# A nanobody at the helices and strand of YigI

A proline sat at the heart of the site, in a loop leading into an exposed strand, with helices alongside. The target was the medium/long-chain acyl-CoA thioesterase YigI from Actinomycetes, and the binder was a nanobody. All structures, and all gains, losses and neutral effects, were computed rather than measured.

Target sequence: MFTIEEGRAVLQAQPFSRLLGTELTEVDADERAVTLQLDLRDELRQQHGFLHGGVIAYLADNALTFAGGLVLGPSVLTGSVNLDYLRPVSAGPVRARATVVEVAGRTAICAVQVSSADDVCAVAQGRVRLVG

Starting nanobody: QVQLVESGGGSVQAGGSLRLSCAASGSLSDAEFVAWFRQAPGKGREGVAVISHKTYYGDAVKGRFTISQDNAKNTLYLQMNSLKPEDTAMYYCAAAYYDSSYSSSSGLLFKIYWGQGTQVTVSS

Predicted starting complex, target first:
Amino acid sequence: MFTIEEGRAVLQAQPFSRLLGTELTEVDADERAVTLQLDLRDELRQQHGFLHGGVIAYLADNALTFAGGLVLGPSVLTGSVNLDYLRPVSAGPVRARATVVEVAGRTAICAVQVSSADDVCAVAQGRVRLVG
Amino acid sequence: QVQLVESGGGSVQAGGSLRLSCAASGSLSDAEFVAWFRQAPGKGREGVAVISHKTYYGDAVKGRFTISQDNAKNTLYLQMNSLKPEDTAMYYCAAAYYDSSYSSSSGLLFKIYWGQGTQVTVSS
């Protein structure tokens, strides 16, 4: 289990997360949940001005991986991400809250809700596996 | 395998200062991040100060504690000023390295090494 300070250090080690401006805003050990957040800026928008779906996918992927890391430890691989886009996003901040659904041996199944202004704009589920 | 050994703990009166040191057997400059953590009795471990791409401090110590790293001596420091009874805890040094045993486009893949800790006790 890691603290929010440890999680922030791990996040900042990721050059792509620094590029996107992603922040870790919540680590809740009791709920086995983490929240990643980013703001919209022009470089993150697709051709019609909505947040690019690839950024949403990145945010869900990284959030579920952090949630798996919270319960398994810092040496984890992401095994799968299944994402459904529900609504376009035109304004930030955008939050991905990942929770651990279940742990089986070295595997955590995690779920993510991606939201803007309290509207869920995407959902995901994925697998995280402890290595080593 | 990296070994970390903390020193500099002890007892001090409130308002006092201490400087913790952490000697490492492996290169700290190669770490993805280096940090001081603490654990008070009956509480979970919490981050005190971290050097990664940026330096971070826990809210309770901001402005009073300073983390620094001397790569020539391969040593991590924590300067602790204006100590309070609430700072009483076991203090741990940590260094995290990328686990190059695995390759993946997605994952965290850190191996974190911890020292055994040094006790800091602040009397009111």

Numbering runs sequentially along each chain, not by an antibody scheme. The nanobody's CDR3 lay along the target from that proline, P74, to T78, while CDR1, CDR2 and the framework met the target's N-terminal helices. Each mutant was made from and compared with the reference, meaning the best design so far.

## The strand edge and the N-terminal helix

L109F was predicted to weaken binding severely. In the starting CDR3, L109 made a backbone hydrogen bond with target P74 and rested against target L77. The mutant could not be placed reliably, so no contacts explained the loss. The larger, stiffer ring may have fitted poorly in the loop as it then stood.

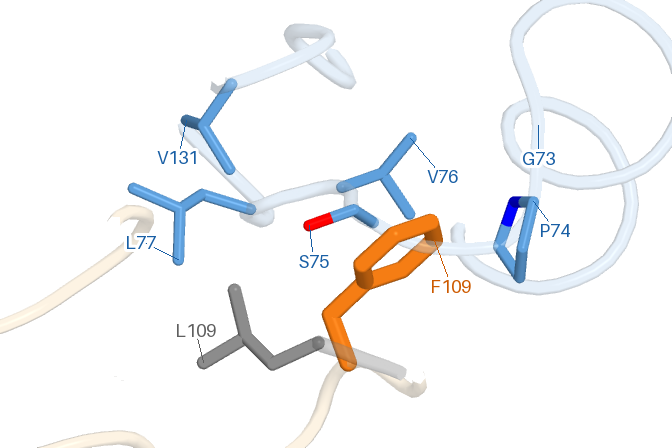
L109F overlaid on the reference pose, with the old side chain in gray, the new one in orange and target residues, including P74, L77 and V131, in blue. Throughout, dashed lines are the polar contacts of just the one model drawn; the discussion ignores those that don't recur across predictions.

F33N, in CDR1, underperformed badly in silico. F33 had covered A9 and V10 on the target's first helix, and with asparagine there was no dependable model of the complex. A small polar amide is probably a poor replacement for a ring on this nonpolar surface.

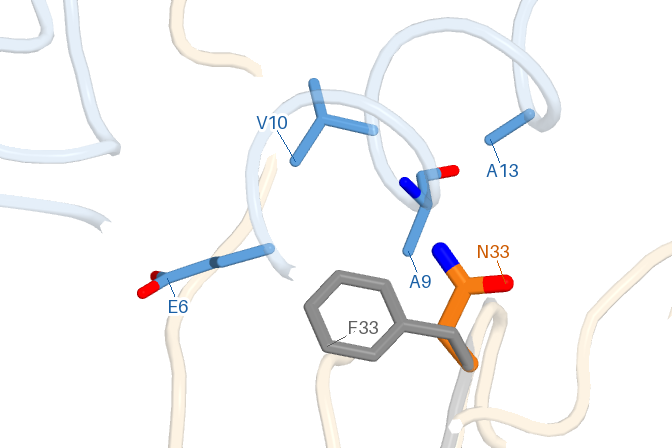
F33N overlaid on the reference pose, beside target E6, A9, V10 and A13.

F110L left predicted binding about the same. In CDR3, F110 had reached target V10 and A13 while its backbone bonded to P74. Leucine gave up A13, kept the rest and added a backbone bond to target S75, and neighboring L108 and L109 gained contacts too. The ring therefore seemed dispensable.

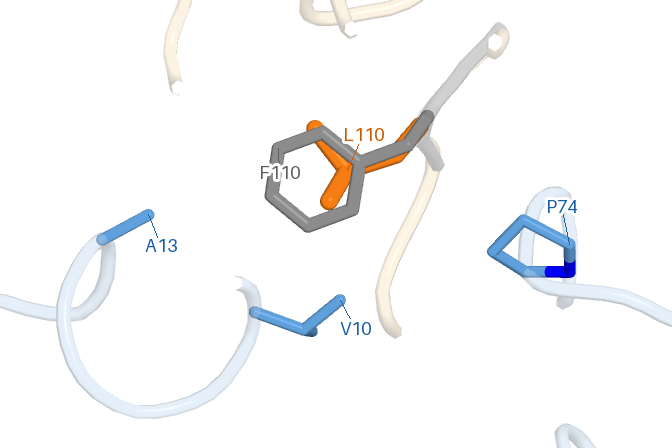
F110L with target V10, A13 and P74.

F110Q+I112M was likewise neutral in silico. Glutamine kept the contact with target V10 and the backbone bond to P74. Further along CDR3, I112 had leaned on target E6 and P74, whereas methionine only grazed E6, and binder L109 lost its bond to P74. Even a polar residue was thus tolerated at 110, at least in this pairing.

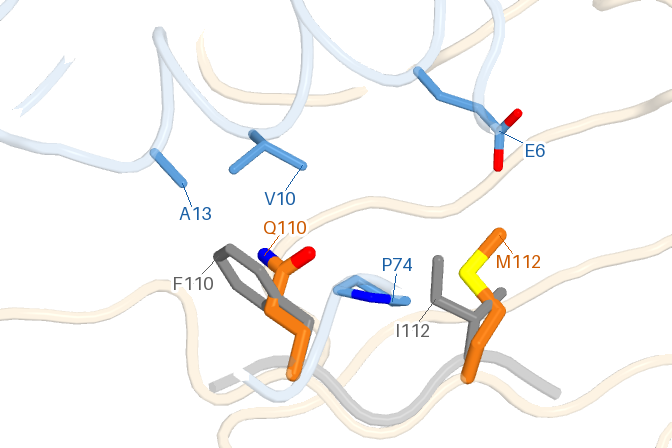
F110Q+I112M with target E6, V10, A13 and P74.

## The proline loop and its surroundings

D99S was predicted to impair binding. This CDR3 aspartate had formed a hydrogen bond with target S75, but serine found no lasting partner, probably because it was too short. New contacts from binder L108 to target V10 and P74 evidently did not compensate.

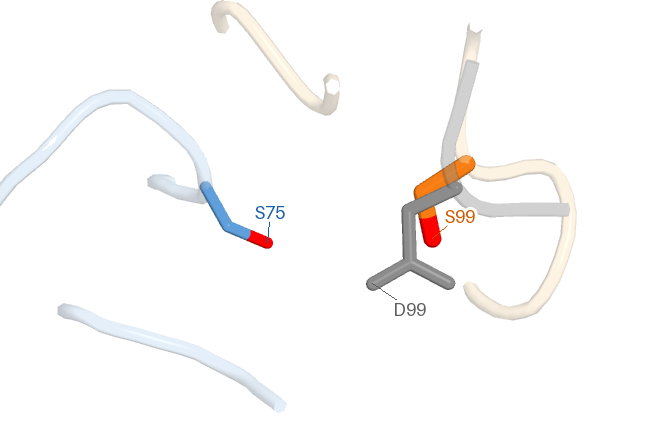
D99S with target S75.

For L108V, the prediction was a sharp weakening of binding. In CDR3, L108 had nestled against target T65, F66 and V76 and paired its backbone with V76. The mutant yielded no trustworthy placement. Valine is shorter and branches nearer the backbone, so it plausibly could not reach into this largely hydrophobic patch.

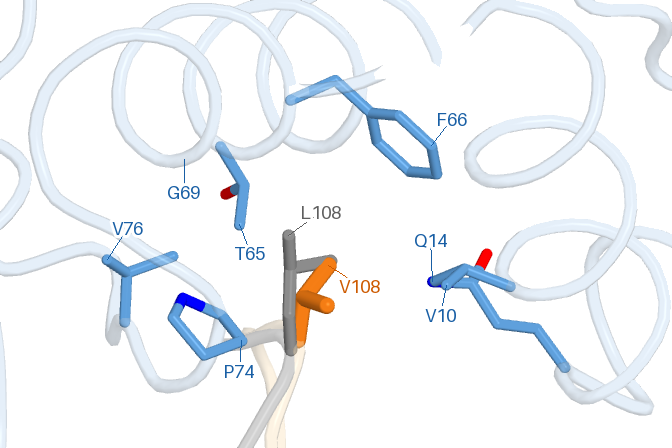
L108V among target residues including V10, T65, F66 and V76.

E32L+F110T outperformed the starting design in silico and became the reference. In CDR1, position 32 only brushed target A13, before and after. Threonine at 110 let go of target V10 and A13, settled against P74 and made backbone bonds with both P74 and S75. Elsewhere, binder L108 reached target V10, framework F37 reached target E5, and a backbone bond from binder G107 to target T78 appeared as binder S106 lost its bonds to D61 and T78. A smaller residue at 110 may have let CDR3 reseat itself, but neither substitution was tested alone, so the credit belonged to the pair.

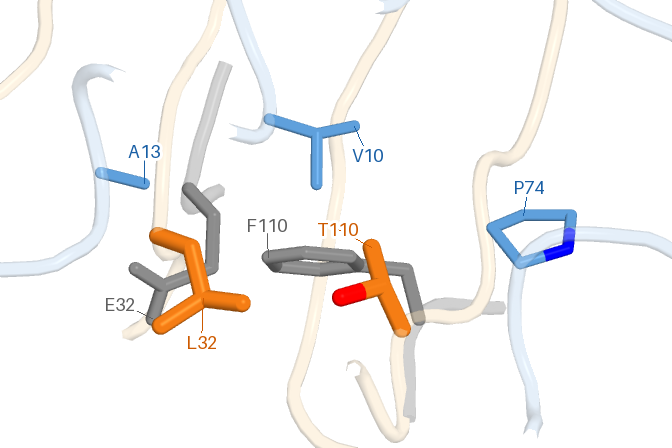
E32L+F110T with target V10, A13 and P74.

## The flanks and center of the site

S104I underperformed the new reference in silico. The CDR3 serine had scarcely met target L77, whereas isoleucine pressed against it, and binder Y56 gained contact with target Q12. These contacts did not explain the decline, a reminder that added hydrophobic contact need not help.

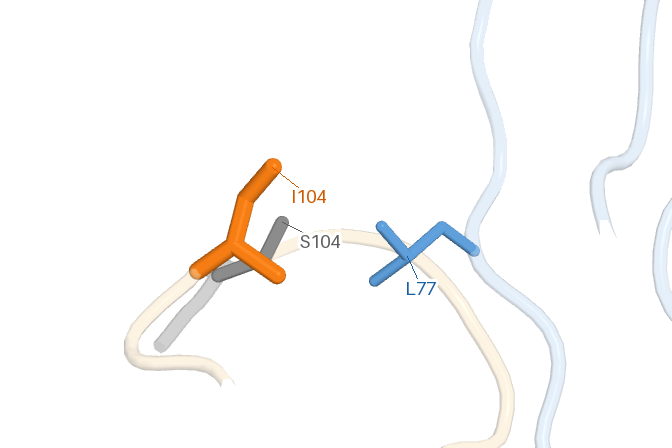
S104I with target L77.

H53V+T110L had no clear effect on predicted binding. In CDR2, valine lost the histidine's hydrogen bond to target R18 but lay against both R18 and Q12. Leucine at 110 gained target V10 and dropped the backbone bond to S75. Binder S52 and Y56 picked up contacts on the first helix while F37, G107 and L108 lost their recent gains, so the changes may have offset one another.

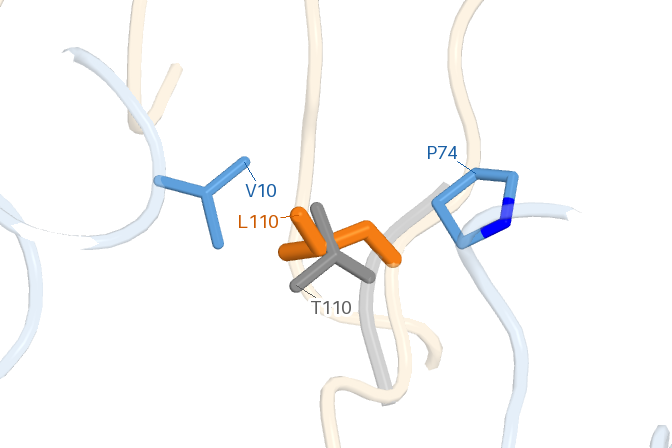
T110L with target V10 and P74.

H53T was predicted to weaken binding. Like histidine, threonine lay against target R18 and hydrogen-bonded to it, and it added a bond to Q12. Binder V50 and Y56 also gained contacts, with target A9 and Q12 respectively. Nothing in this apparently richer interface accounted for the loss.

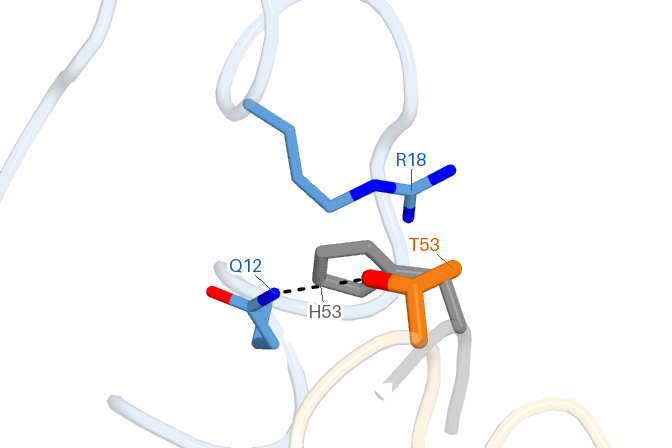
H53T with target Q12 and R18.

D99H performed on a par with the reference in silico. Histidine preserved the hydrogen bond to target S75, though it no longer nestled against that residue. Taken with D99S, this suggested that reaching S75 with a polar group mattered more than carrying a negative charge.

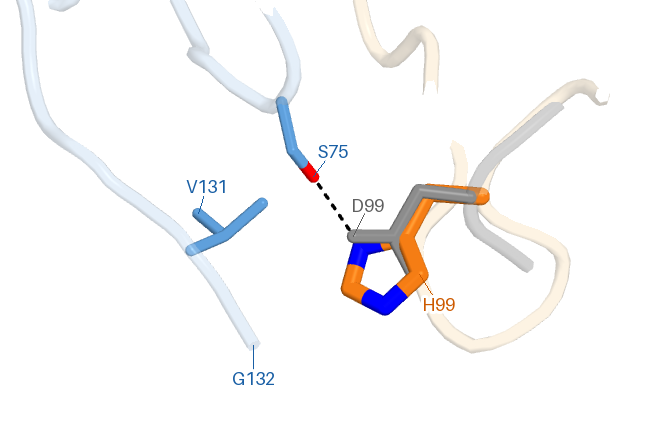
D99H with target S75, V131 and G132.

With T110V, predicted binding was essentially unchanged, and threonine stayed. Valine has nearly the same shape, with a methyl in place of the hydroxyl. It kept the backbone bonds to target P74 and S75, while its side chain rested on V10 instead of P74.

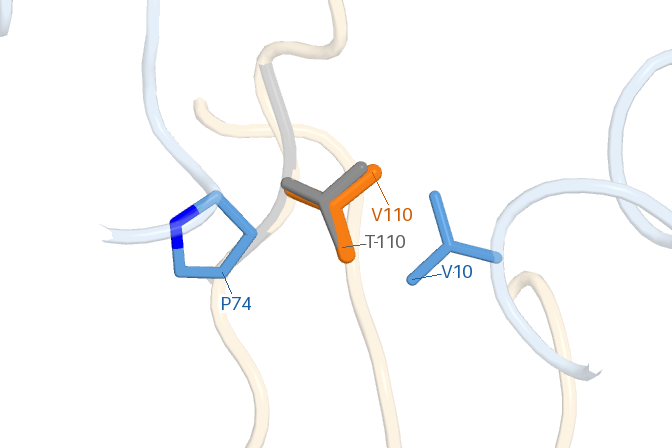
T110V with target V10 and P74.

## The strand and the target's C-terminus

L109F, now made in the E32L+F110T background, was predicted to strengthen binding and was carried forward. Leucine had made backbone bonds to target P74 and V76 and touched L77. Phenylalanine kept the V76 bond and spanned L77 and V131, a nonpolar surface suited to a broad ring. Binder S106 regained bonds to target D61 and T78 as the G107 bond disappeared, and D99 replaced binder Y102 against target V131.

The same substitution had fared very poorly in the starting design. Perhaps the ring could be accommodated only once its bulky neighbor F110 was gone, although a role for E32L could not be excluded. Either way, its effect depended on the surrounding sequence.

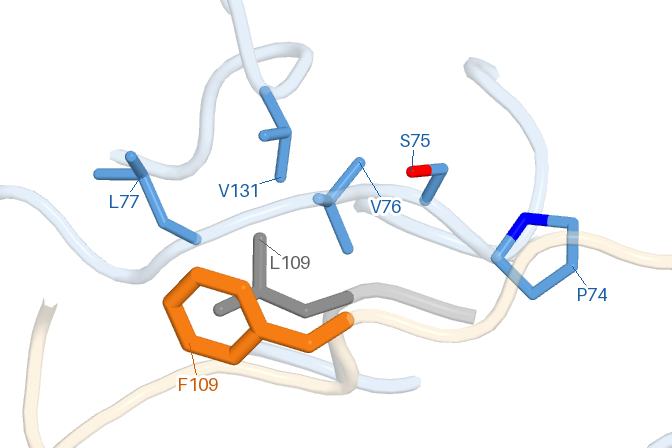
L109F with target P74, S75, V76, L77 and V131.

Y102L was predicted to impair binding. The CDR3 tyrosine had rested on target L77, and leucine touched both L77 and V131. However, binder D99 and F109 lost their hold on V131, and F109 also lost its backbone bond to target V76. Leucine appeared to compete for a surface that other residues used better.

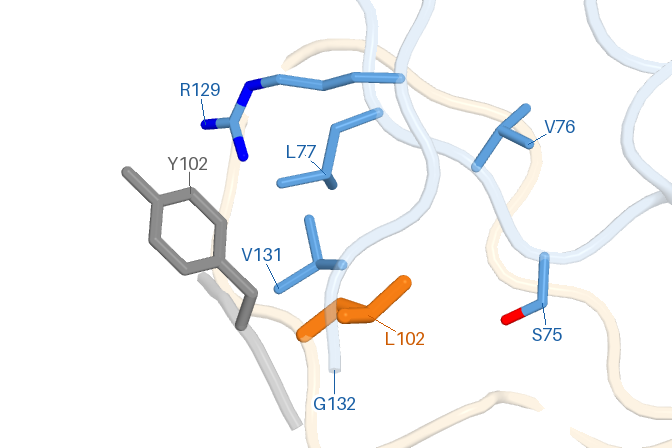
Y102L near target residues including V76, L77 and V131.

T110V, repeated with F109 in place, underperformed in silico. Both threonine and valine touched target V10 and P74 and made the same backbone bonds. The differences lay elsewhere: binder F37 lost target E5, Y102 replaced D99 against target V131, and L32 gained target A13. These shifts offered no clear cause, but a previously neutral exchange had become unfavorable.

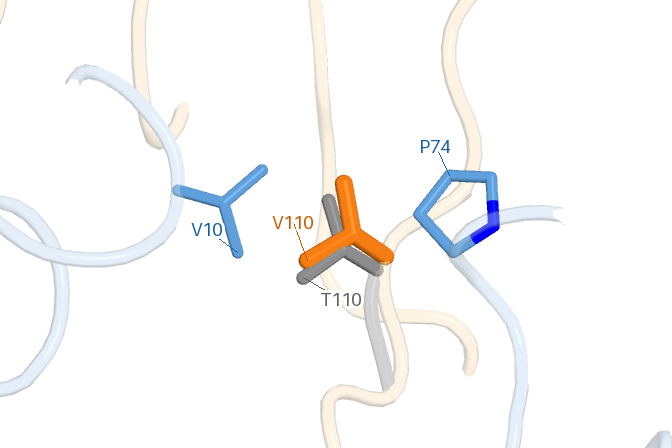
T110V beside target V10 and P74.

S106R+F109W was predicted to weaken binding drastically. S106 had hydrogen-bonded to target D61 and T78, and F109 had covered target L77 and V131. No reliable binding arrangement emerged for the mutant. Arginine may have been too long for the serine's polar niche, or tryptophan too large for the surface beside the strand, and their effects could not be separated.

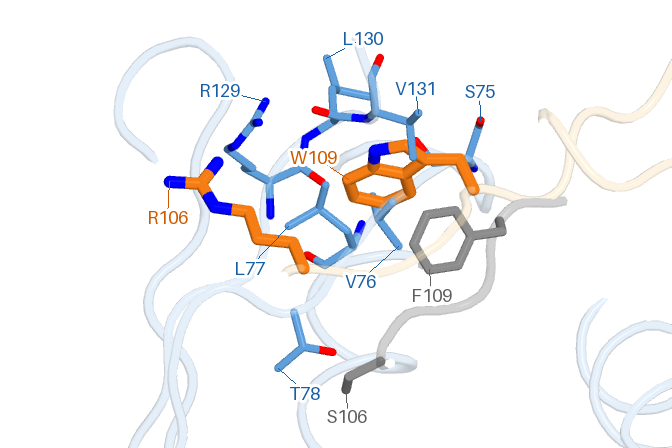
S106R+F109W overlaid on the reference pose, near target V76, L77, T78 and V131.

Y102G was predicted to improve binding and became the reference. Glycine gave up the tyrosine's contact with target L77 and only skimmed V131, while binder S104 came to rest on L77. Removing the side chain may have relieved crowding or let the loop turn more easily. Either reading would fit the poorer result with leucine, which kept bulk at this position.

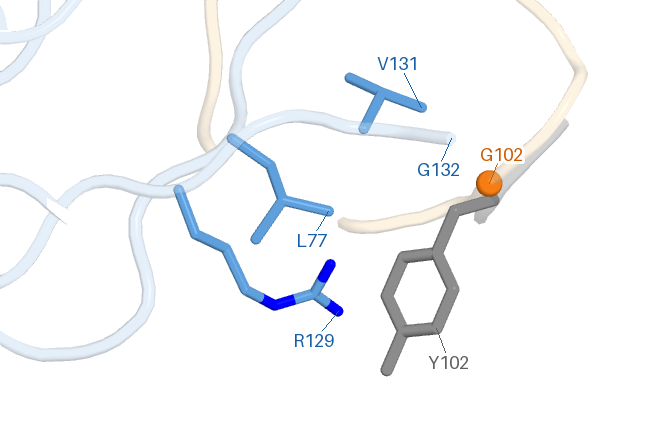
Y102G with target L77, R129, V131 and G132.

## The interface as a whole

The best design carried E32L+Y102G+L109F+F110T. It far outperformed the starting nanobody in silico, and its interface was modelled with confidence.

Final nanobody: QVQLVESGGGSVQAGGSLRLSCAASGSLSDALFVAWFRQAPGKGREGVAVISHKTYYGDAVKGRFTISQDNAKNTLYLQMNSLKPEDTAMYYCAAAYYDSSGSSSSGLFTKIYWGQGTQVTVSS

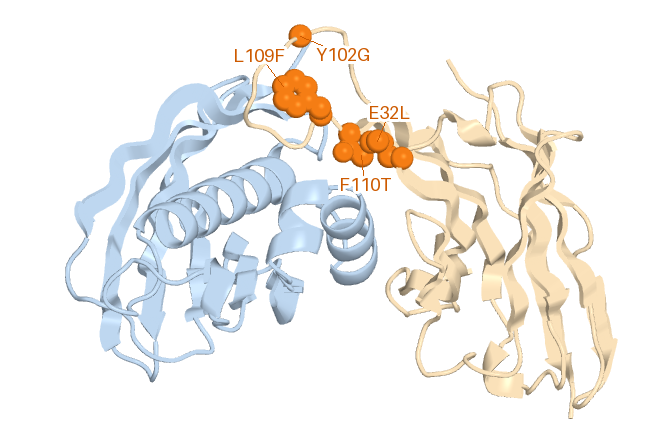
The final complex, with the target in pale blue, the binder in pale orange and the side chains that differ from the start as orange spheres.

The predictions favored a CDR3 whose backbone paired with the target from P74 to T78, through binder positions 106 and 108 to 110. The preferred side chains were serine at 106 for target D61 and T78, leucine at 108 for the patch around target T65, F66 and V76, and phenylalanine at 109 across target L77 and V131. That ring helped only in the background with L32 and T110. Position 110 tolerated varied side chains, but beside F109 threonine was preferred to valine. Position 99 appeared to need a polar group able to reach target S75, and 102 did best as glycine.

On the helical side, the favored design kept F33 over target A9 and V10, H53 against R18, and Y56 bonded to Q12. Framework F37, R45 and W114 surrounded target E6, with R45 forming a salt bridge, although these positions and Y56 were never varied.

The predictions argued against shortening 99 or 108, putting a small polar residue at 33 or threonine at 53, placing branched hydrophobic residues at 102 or 104, and enlarging 106 and 109 together. Overall, they favored preserving the backbone pairing and leaving room around its hydrophobic side chains over simply adding contacts.